Scientist: The target is an ArnR1-like winged helix-turn-helix domain-containing protein.

Target sequence: MARRYRTKVTLYYEILRSVRDRGAAQPTRIMYDVNLPYSKLKEMLEEMVSKGLLAERREGKSVEYSITEEGLRLLVKLEDVLRSLRRLGLQV

Starting nanobody, numbered sequentially along the chain: QVQLVESGGGLVQAGGSLRLSCAASGSISSAYRMGWYRQAPGKQRELVAAILRSGLMDYADSVKGRFTLSRDNAKNTVYLQMNSLKPEDTAVYYCNVVRSRSYWGQGTQVTVSS

Predicted complex (target, then binder):
Amino acid sequence: MARRYRTKVTLYYEILRSVRDRGAAQPTRIMYDVNLPYSKLKEMLEEMVSKGLLAERREGKSVEYSITEEGLRLLVKLEDVLRSLRRLGLQV
Amino acid sequence: QVQLVESGGGLVQAGGSLRLSCAASGSISSAYRMGWYRQAPGKQRELVAAILRSGLMDYADSVKGRFTLSRDNAKNTVYLQMNSLKPEDTAVYYCNVVRSRSYWGQGTQVTVSS
Repeated sequence: MARRYRTKVTLYYEILRSVRDRGAAQPTRIMYDVNLPYSKLKEMLEEMVSKGLLAERREGKSVEYSITEEGLRLLVKLEDVLRSLRRLGLQV
Repeated sequence: QVQLVESGGGLVQAGGSLRLSCAASGSISSAYRMGWYRQAPGKQRELVAAILRSGLMDYADSVKGRFTLSRDNAKNTVYLQMNSLKPEDTAVYYCNVVRSRSYWGQGTQVTVSS
């Protein structure tokens, strides 16, 4: 499967947006939205939880992610900045 | 555990108003996020409006200026005032509260007739 290059900042944005738009999301749903291999997505989700951008909840075998206050603050800033950079023709 | 009970849904004519309420069984003052999502038949669940503990508001573009989210921490209740309703607003509306985990209500039907 061919994947276009995306910076880590853009991937954070896409993951935060996926979780925010869904309210809460399991990894398979986020995988679909962001088009990342599971192992890479899992790595990023763990990192984002450790940074306080996502909250992880486990119930039995299932795991679910939701956006935190810090995550939403970052998402709002990223949406604005990334939109501006793309209008200037900058690759992000 | 937090249990959520939605009310206020129903049938309304286009241009009309409804007020949805979501009563929580536990305190919502410590919630990181609370608000409303909706799902129309054959569509994905989508954000309608949410408020963070800080007071930061997050509205879907399609409802900005028409819907107003509010909360009453003393009553453990979240409200959605829906004005200028359109047929496109027809959906099941779900209350969502995020604390230690994400809690969802069973949903309340809103039907907007032309």

Colleague: All structures and effects on binding here are a prediction model's presumably reasonable guesses, not measurements.

Scientist: What happens with D58T in the binder's CDR2, plus S100R and S102A in CDR3?

Colleague: The variant ranks lower than the start. Asp58 originally forms a salt bridge with target Arg20 and rests against target Leu72, while Ser100 makes a backbone hydrogen bond to target Arg57 and Ser102 only grazes the surface. Neutral threonine cannot keep that salt bridge, a plausible cause, but the variant has no reliable pose and three residues change together.

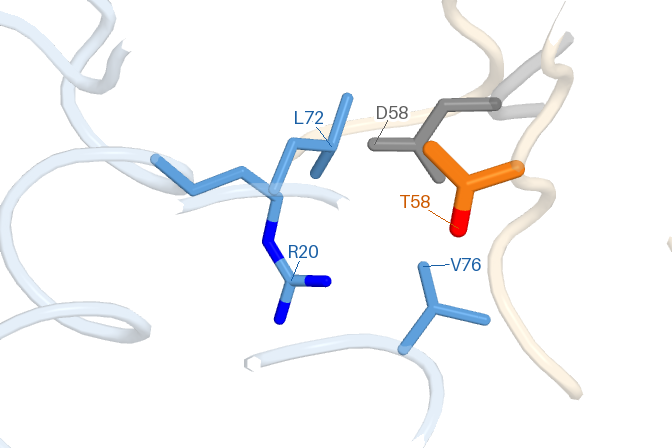
D58T near target Arg20, Leu72 and Val76, with the old side chain gray, the new one orange and target residues blue. Each close-up shows one of several predicted models, with close polar atoms joined by dashes; some don't hold up in repeat predictions, and the text doesn't count them.

Scientist: How about D58I with R99S in CDR3?

Colleague: This also ranks lower than the start. Arg99 has no stable contact to lose. Isoleucine might suit target Leu72, but it offers no charge for target Arg20. That explanation is an inference, since the variant's placement is uncertain.

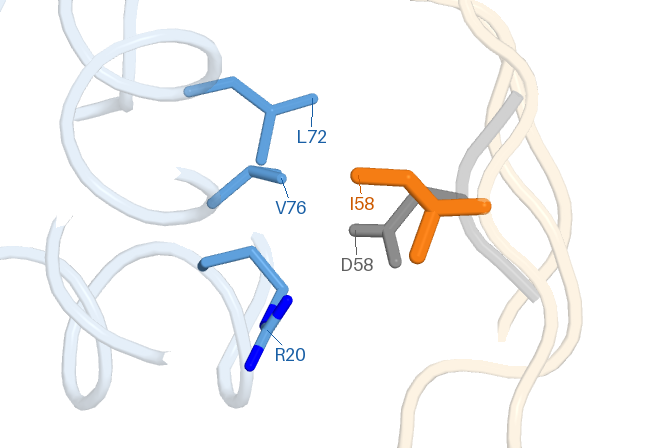
D58I laid onto the earlier pose, with target Arg20, Leu72 and Val76.

Scientist: And R33L alone, in CDR1?

Colleague: It ranks about level, so the start remains the current lead. Arg33 only brushes target Arg20 and Ile67. Removing a positive charge near another arginine sounds helpful, but there is no dependable pose to show what leucine does.

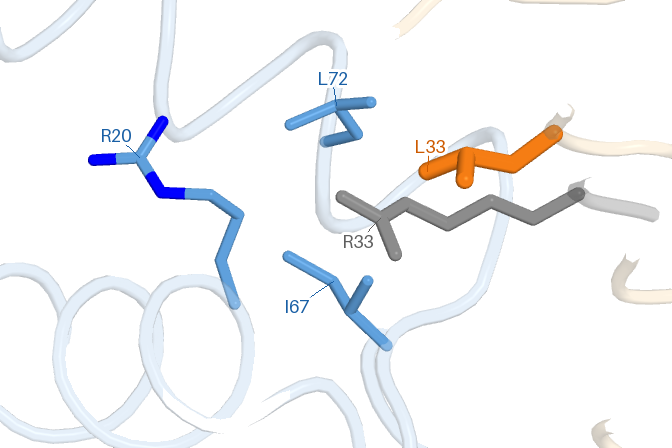
R33L beside target Arg20, Ile67 and Leu72.

Scientist: What does D58L with S100T give?

Colleague: A lower rank, and no trustworthy pose. Threonine could in principle keep Ser100's backbone hydrogen bond, whereas leucine cannot replace Asp58's salt bridge to target Arg20. Suspicion again falls on the missing acid.

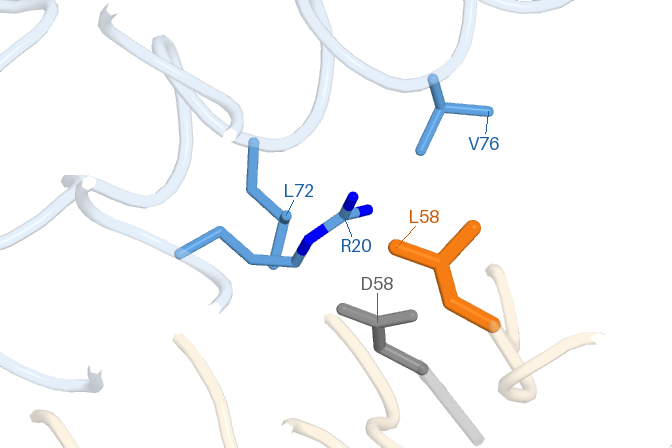
D58L with target Arg20, Leu72 and Val76.

Scientist: What about L52R in CDR2?

Colleague: That ranks lower than the start. Leu52 lies against target Glu69 and Leu72. Arginine might seem a natural partner for the glutamate, but the variant cannot be placed with confidence. Perhaps the long, charged side chain fits poorly against this helix.

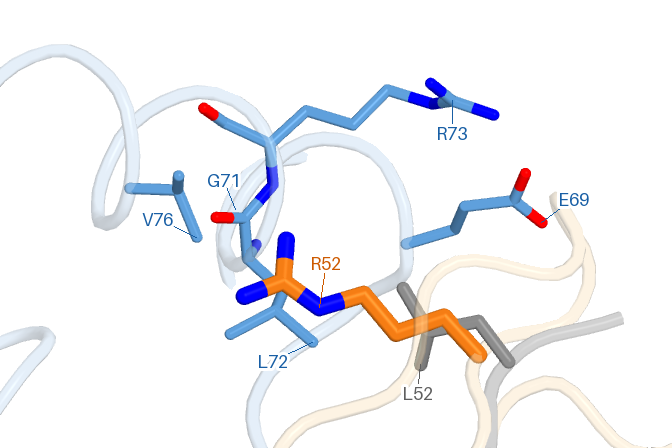
L52R laid onto the earlier pose, with target residues including Glu69, Leu72 and Arg73.

Scientist: Suppose Y32N in CDR1 comes with L52T and S102A?

Colleague: The variant ranks higher and becomes the current lead, carrying all three forward. The smaller, more polar Thr52 still meets target Glu69 but gives up target Leu72, and binder Arg33 now settles against target Ile67. Position 32 has no stable contact before or after, and position 102 stays marginal. Less bulk at 52 may let the loops seat better, though no substitution can be credited alone.

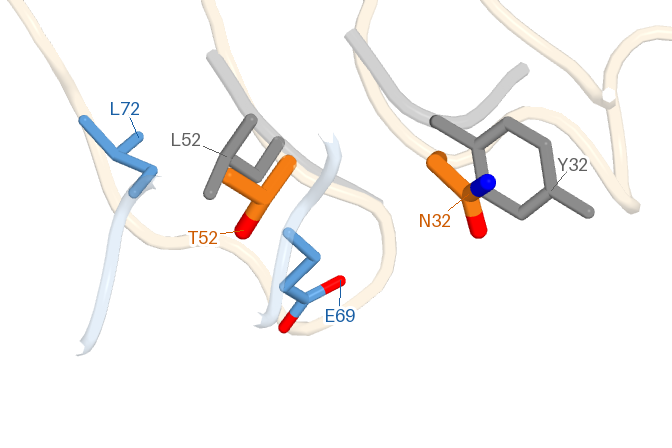
L52T and Y32N with target Glu69 and Leu72.

Scientist: From there, what do R53K and D58S do in CDR2?

Colleague: Together they rank far lower. Arg53 by now only skims target Glu69, and lysine keeps its charge. Asp58 still pairs with target Arg20, so serine there is the likelier culprit, although the new pose is too uncertain to confirm it.

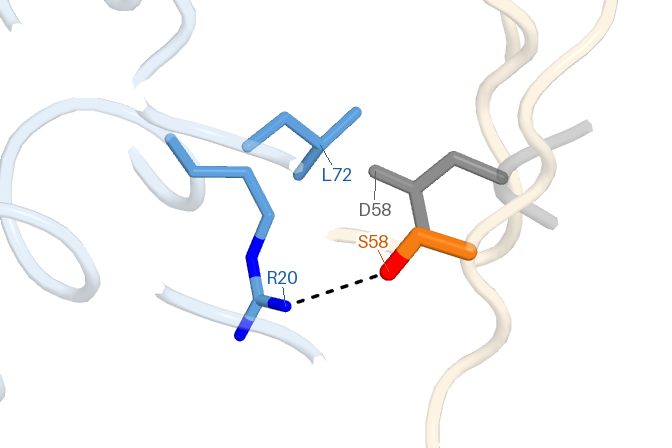
D58S beside target Arg20 and Leu72.

Scientist: And S100A with R101Y in CDR3?

Colleague: Far lower as well, with no reliable placement. Ser100 has no lasting contact in the current lead. Arg101 forms a salt bridge with target Glu59 and lies against target Arg57 despite their like charges. Tyrosine would relieve that repulsion but forfeit the salt bridge, which may matter more here.

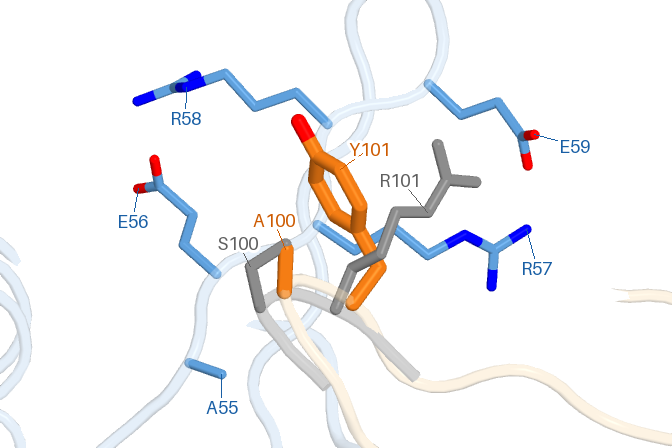
R101Y and S100A laid onto the earlier pose, with target Ala55 through Glu59.

Scientist: What does S100R do by itself?

Colleague: The rank is essentially unchanged, and the current lead stays. Neither serine nor arginine holds a steady contact there, which fits a position that tolerates either.

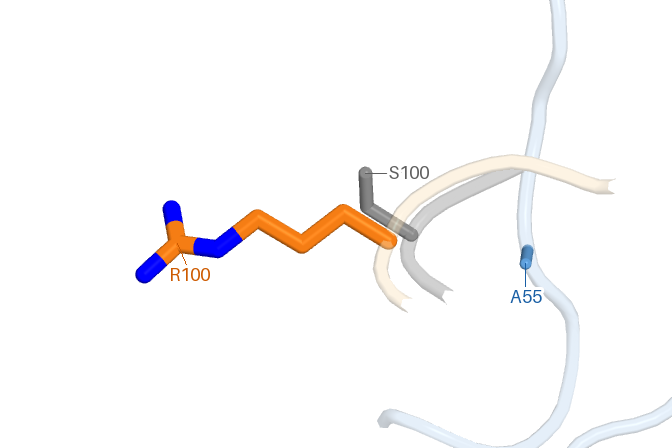
S100R near target Ala55.

Scientist: What if R33L and S100R come together?

Colleague: The pair ranks higher, and both enter the current lead. Where Arg33 pressed on target Ile67, Leu33 lightly touches target Ile67 and Leu72. Arg100 grazes target Ala55, and binder Leu56 gains contact with target Arg73. Leucine plausibly suits those hydrophobic neighbours better than a charge does. Since S100R alone changes little, R33L seems to make the difference, yet it does little for the starting design, so its value apparently depends on the surrounding sequence.

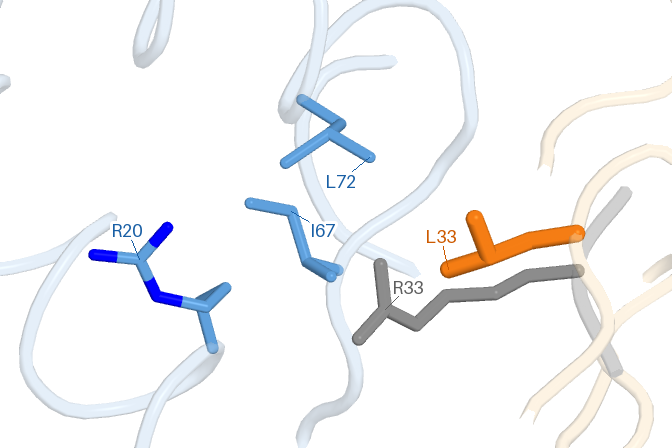
R33L with target Arg20, Ile67 and Leu72.

Scientist: How does R99S fare on this background?

Colleague: It ranks far higher and joins the current lead. Arg99 has no stable contact and Ser99 merely brushes target Ala55 and Thr68, so the position's own contacts explain little. Elsewhere, binder Leu33 gains packing against target Thr68 and Glu69, and binder Val98 against target Thr68. The binder also loses Ser54's hydrogen bond to target Glu69, Leu56's contact with target Leu72 and Arg101's packing against target Arg57. Removing a bulky, charged residue may let the interface resettle. The earlier variant containing R99S had a different background and lacked Asp58.

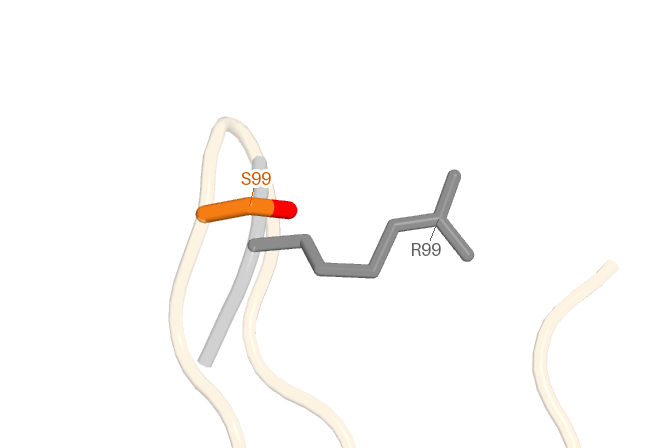
R99S, with no target residue close enough to be drawn.

Scientist: What comes of L33V?

Colleague: Valine ranks lower. Leu33 spans target Ile67, Thr68, Glu69 and Leu72, while the shorter Val33 reaches only the middle two. Binder Val98 loses target Thr68, and framework Gln44 and Arg45 lose hydrogen bonds to target Arg22 and the backbone of target Ala24. Reduced reach may shift the whole binder.

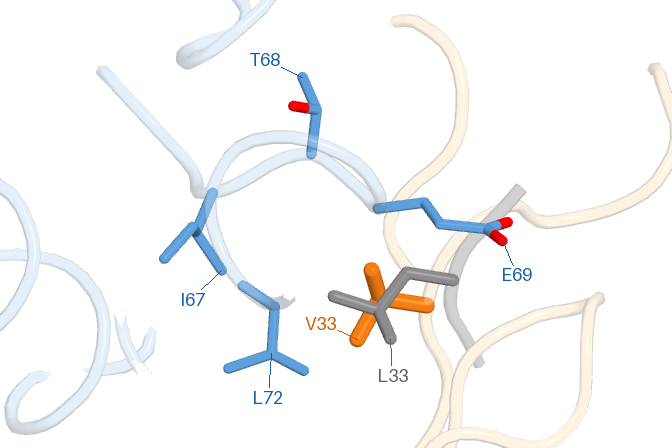
L33V against target Ile67, Thr68, Glu69 and Leu72.

Scientist: And A31Y with L33I, both in CDR1?

Colleague: That variant ranks lower than the current lead. Ala31 just touches target Glu69, whereas Tyr31 finds no steady partner. Ile33 keeps only target Ile67 and Leu72. The same two framework hydrogen bonds go, along with the backbone bond between binder Leu47 and target Asp21. Isoleucine branches nearer the backbone and may fit less well, but tyrosine could share the blame.

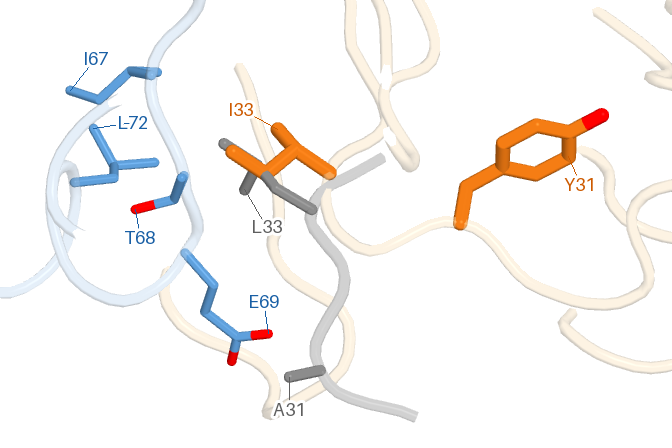
L33I and A31Y with target Ile67, Thr68, Glu69 and Leu72.

Scientist: What about I28L and L33M in CDR1, with T52A?

Colleague: The combination ranks far lower. Position 28 has no stable contact either way, and Ala52 still meets target Glu69. Met33 retains target Glu69 and Leu72 but loses target Ile67 and Thr68, and binder Val98 loses that threonine too. Flexible methionine may fill the patch poorly, though its effect is not isolated.

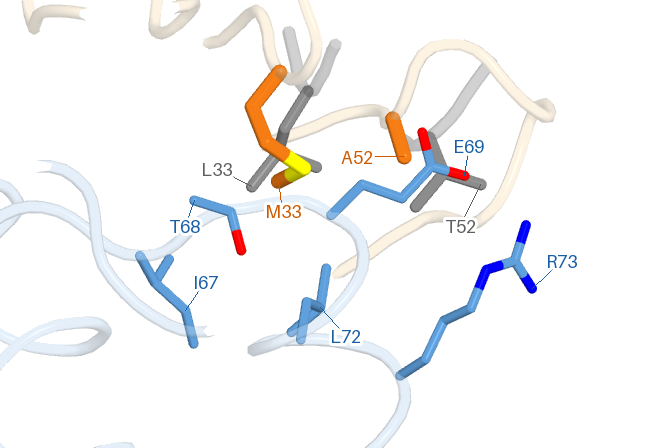
L33M and T52A with target Ile67, Thr68, Glu69, Leu72 and Arg73.

Scientist: How does L33Y compare?

Colleague: It ranks far lower than the current lead. Tyr33 touches target Ile67 and Leu72 but gives up target Thr68 and Glu69, and binder Arg45 loses its bond to the backbone of target Ala24. The ring is larger yet covers less of the patch, suggesting that shape matters more than bulk.

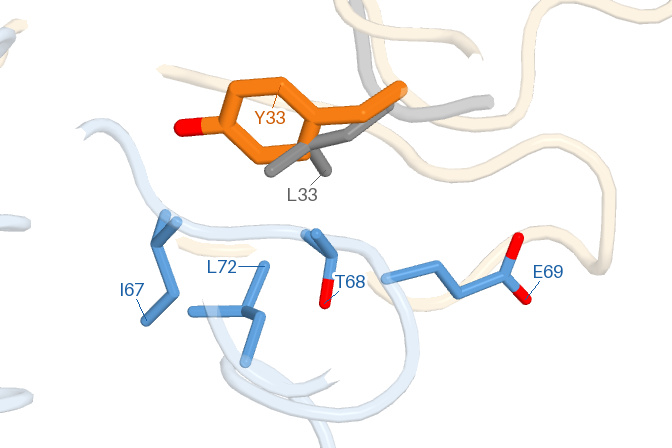
L33Y beside target Ile67, Thr68, Glu69 and Leu72.

Scientist: And A31I alone?

Colleague: This one ranks far lower too. Ala31's light touch on target Glu69 gives way to no steady contact. Binder Leu33 loses target Thr68 and Glu69, binder Arg45 loses its bond to target Ala24, and binder Lys64 approaches the like-charged target Arg83. Extra bulk at 31 may disturb how CDR1 sits.

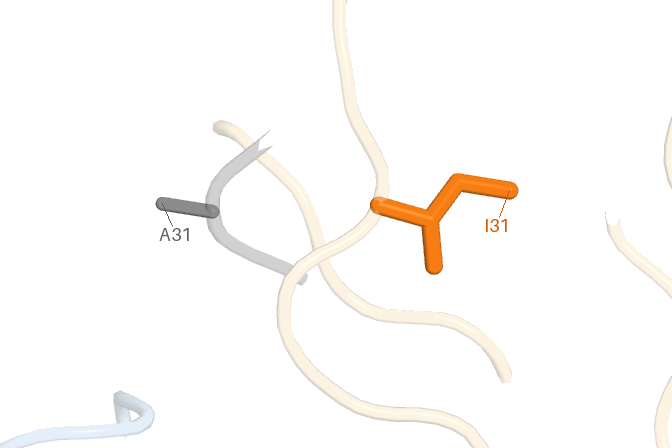
A31I with the old binder laid onto the new pose and no target residue close enough to be drawn.

Scientist: Which design is best overall?

Colleague: The one carrying Y32N, R33L, L52T, R99S, S100R and S102A. It ranks far higher than the start, with moderate confidence in its predicted interface.

Its sequence: QVQLVESGGGLVQAGGSLRLSCAASGSISSANLMGWYRQAPGKQRELVAAITRSGLMDYADSVKGRFTLSRDNAKNTVYLQMNSLKPEDTAVYYCNVVSRRAYWGQGTQVTVSS

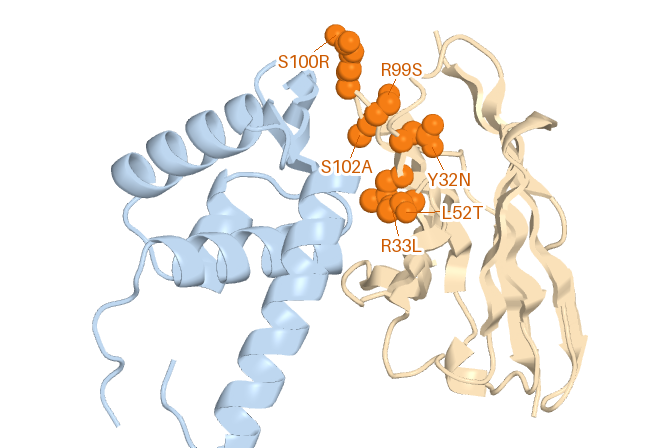
The whole final complex, with the target pale blue, the binder pale orange and side chains that differ from the start as orange spheres.

Scientist: So what does this target want from a binder?

Colleague: The predictions favor leucine at binder position 33, covering target Ile67, Thr68, Glu69 and Leu72, and aspartate at 58, pairing with target Arg20. Every variant lacking that aspartate ranks lower, though always with other substitutions present. Nearby, binder Asn32 makes a backbone hydrogen bond to target Glu69, while binder Thr52, Leu56 and Val98 lie against target Glu69, Arg73 and Thr68, respectively. The framework carries much of the rest, with Tyr37, Gln44, Arg45, Leu47 and Trp104 holding target Arg20 through Ala24 by hydrogen bonds and packing.

They also favor small side chains around those contacts: alanine at 31, serine at 99 and, less certainly, threonine at 52. They disfavor arginine at 52 or 99, bulk at 31, and valine or tyrosine at 33. Isoleucine or methionine at 33 and tyrosine at 101 look unfavorable too, but that evidence comes only from combined substitutions.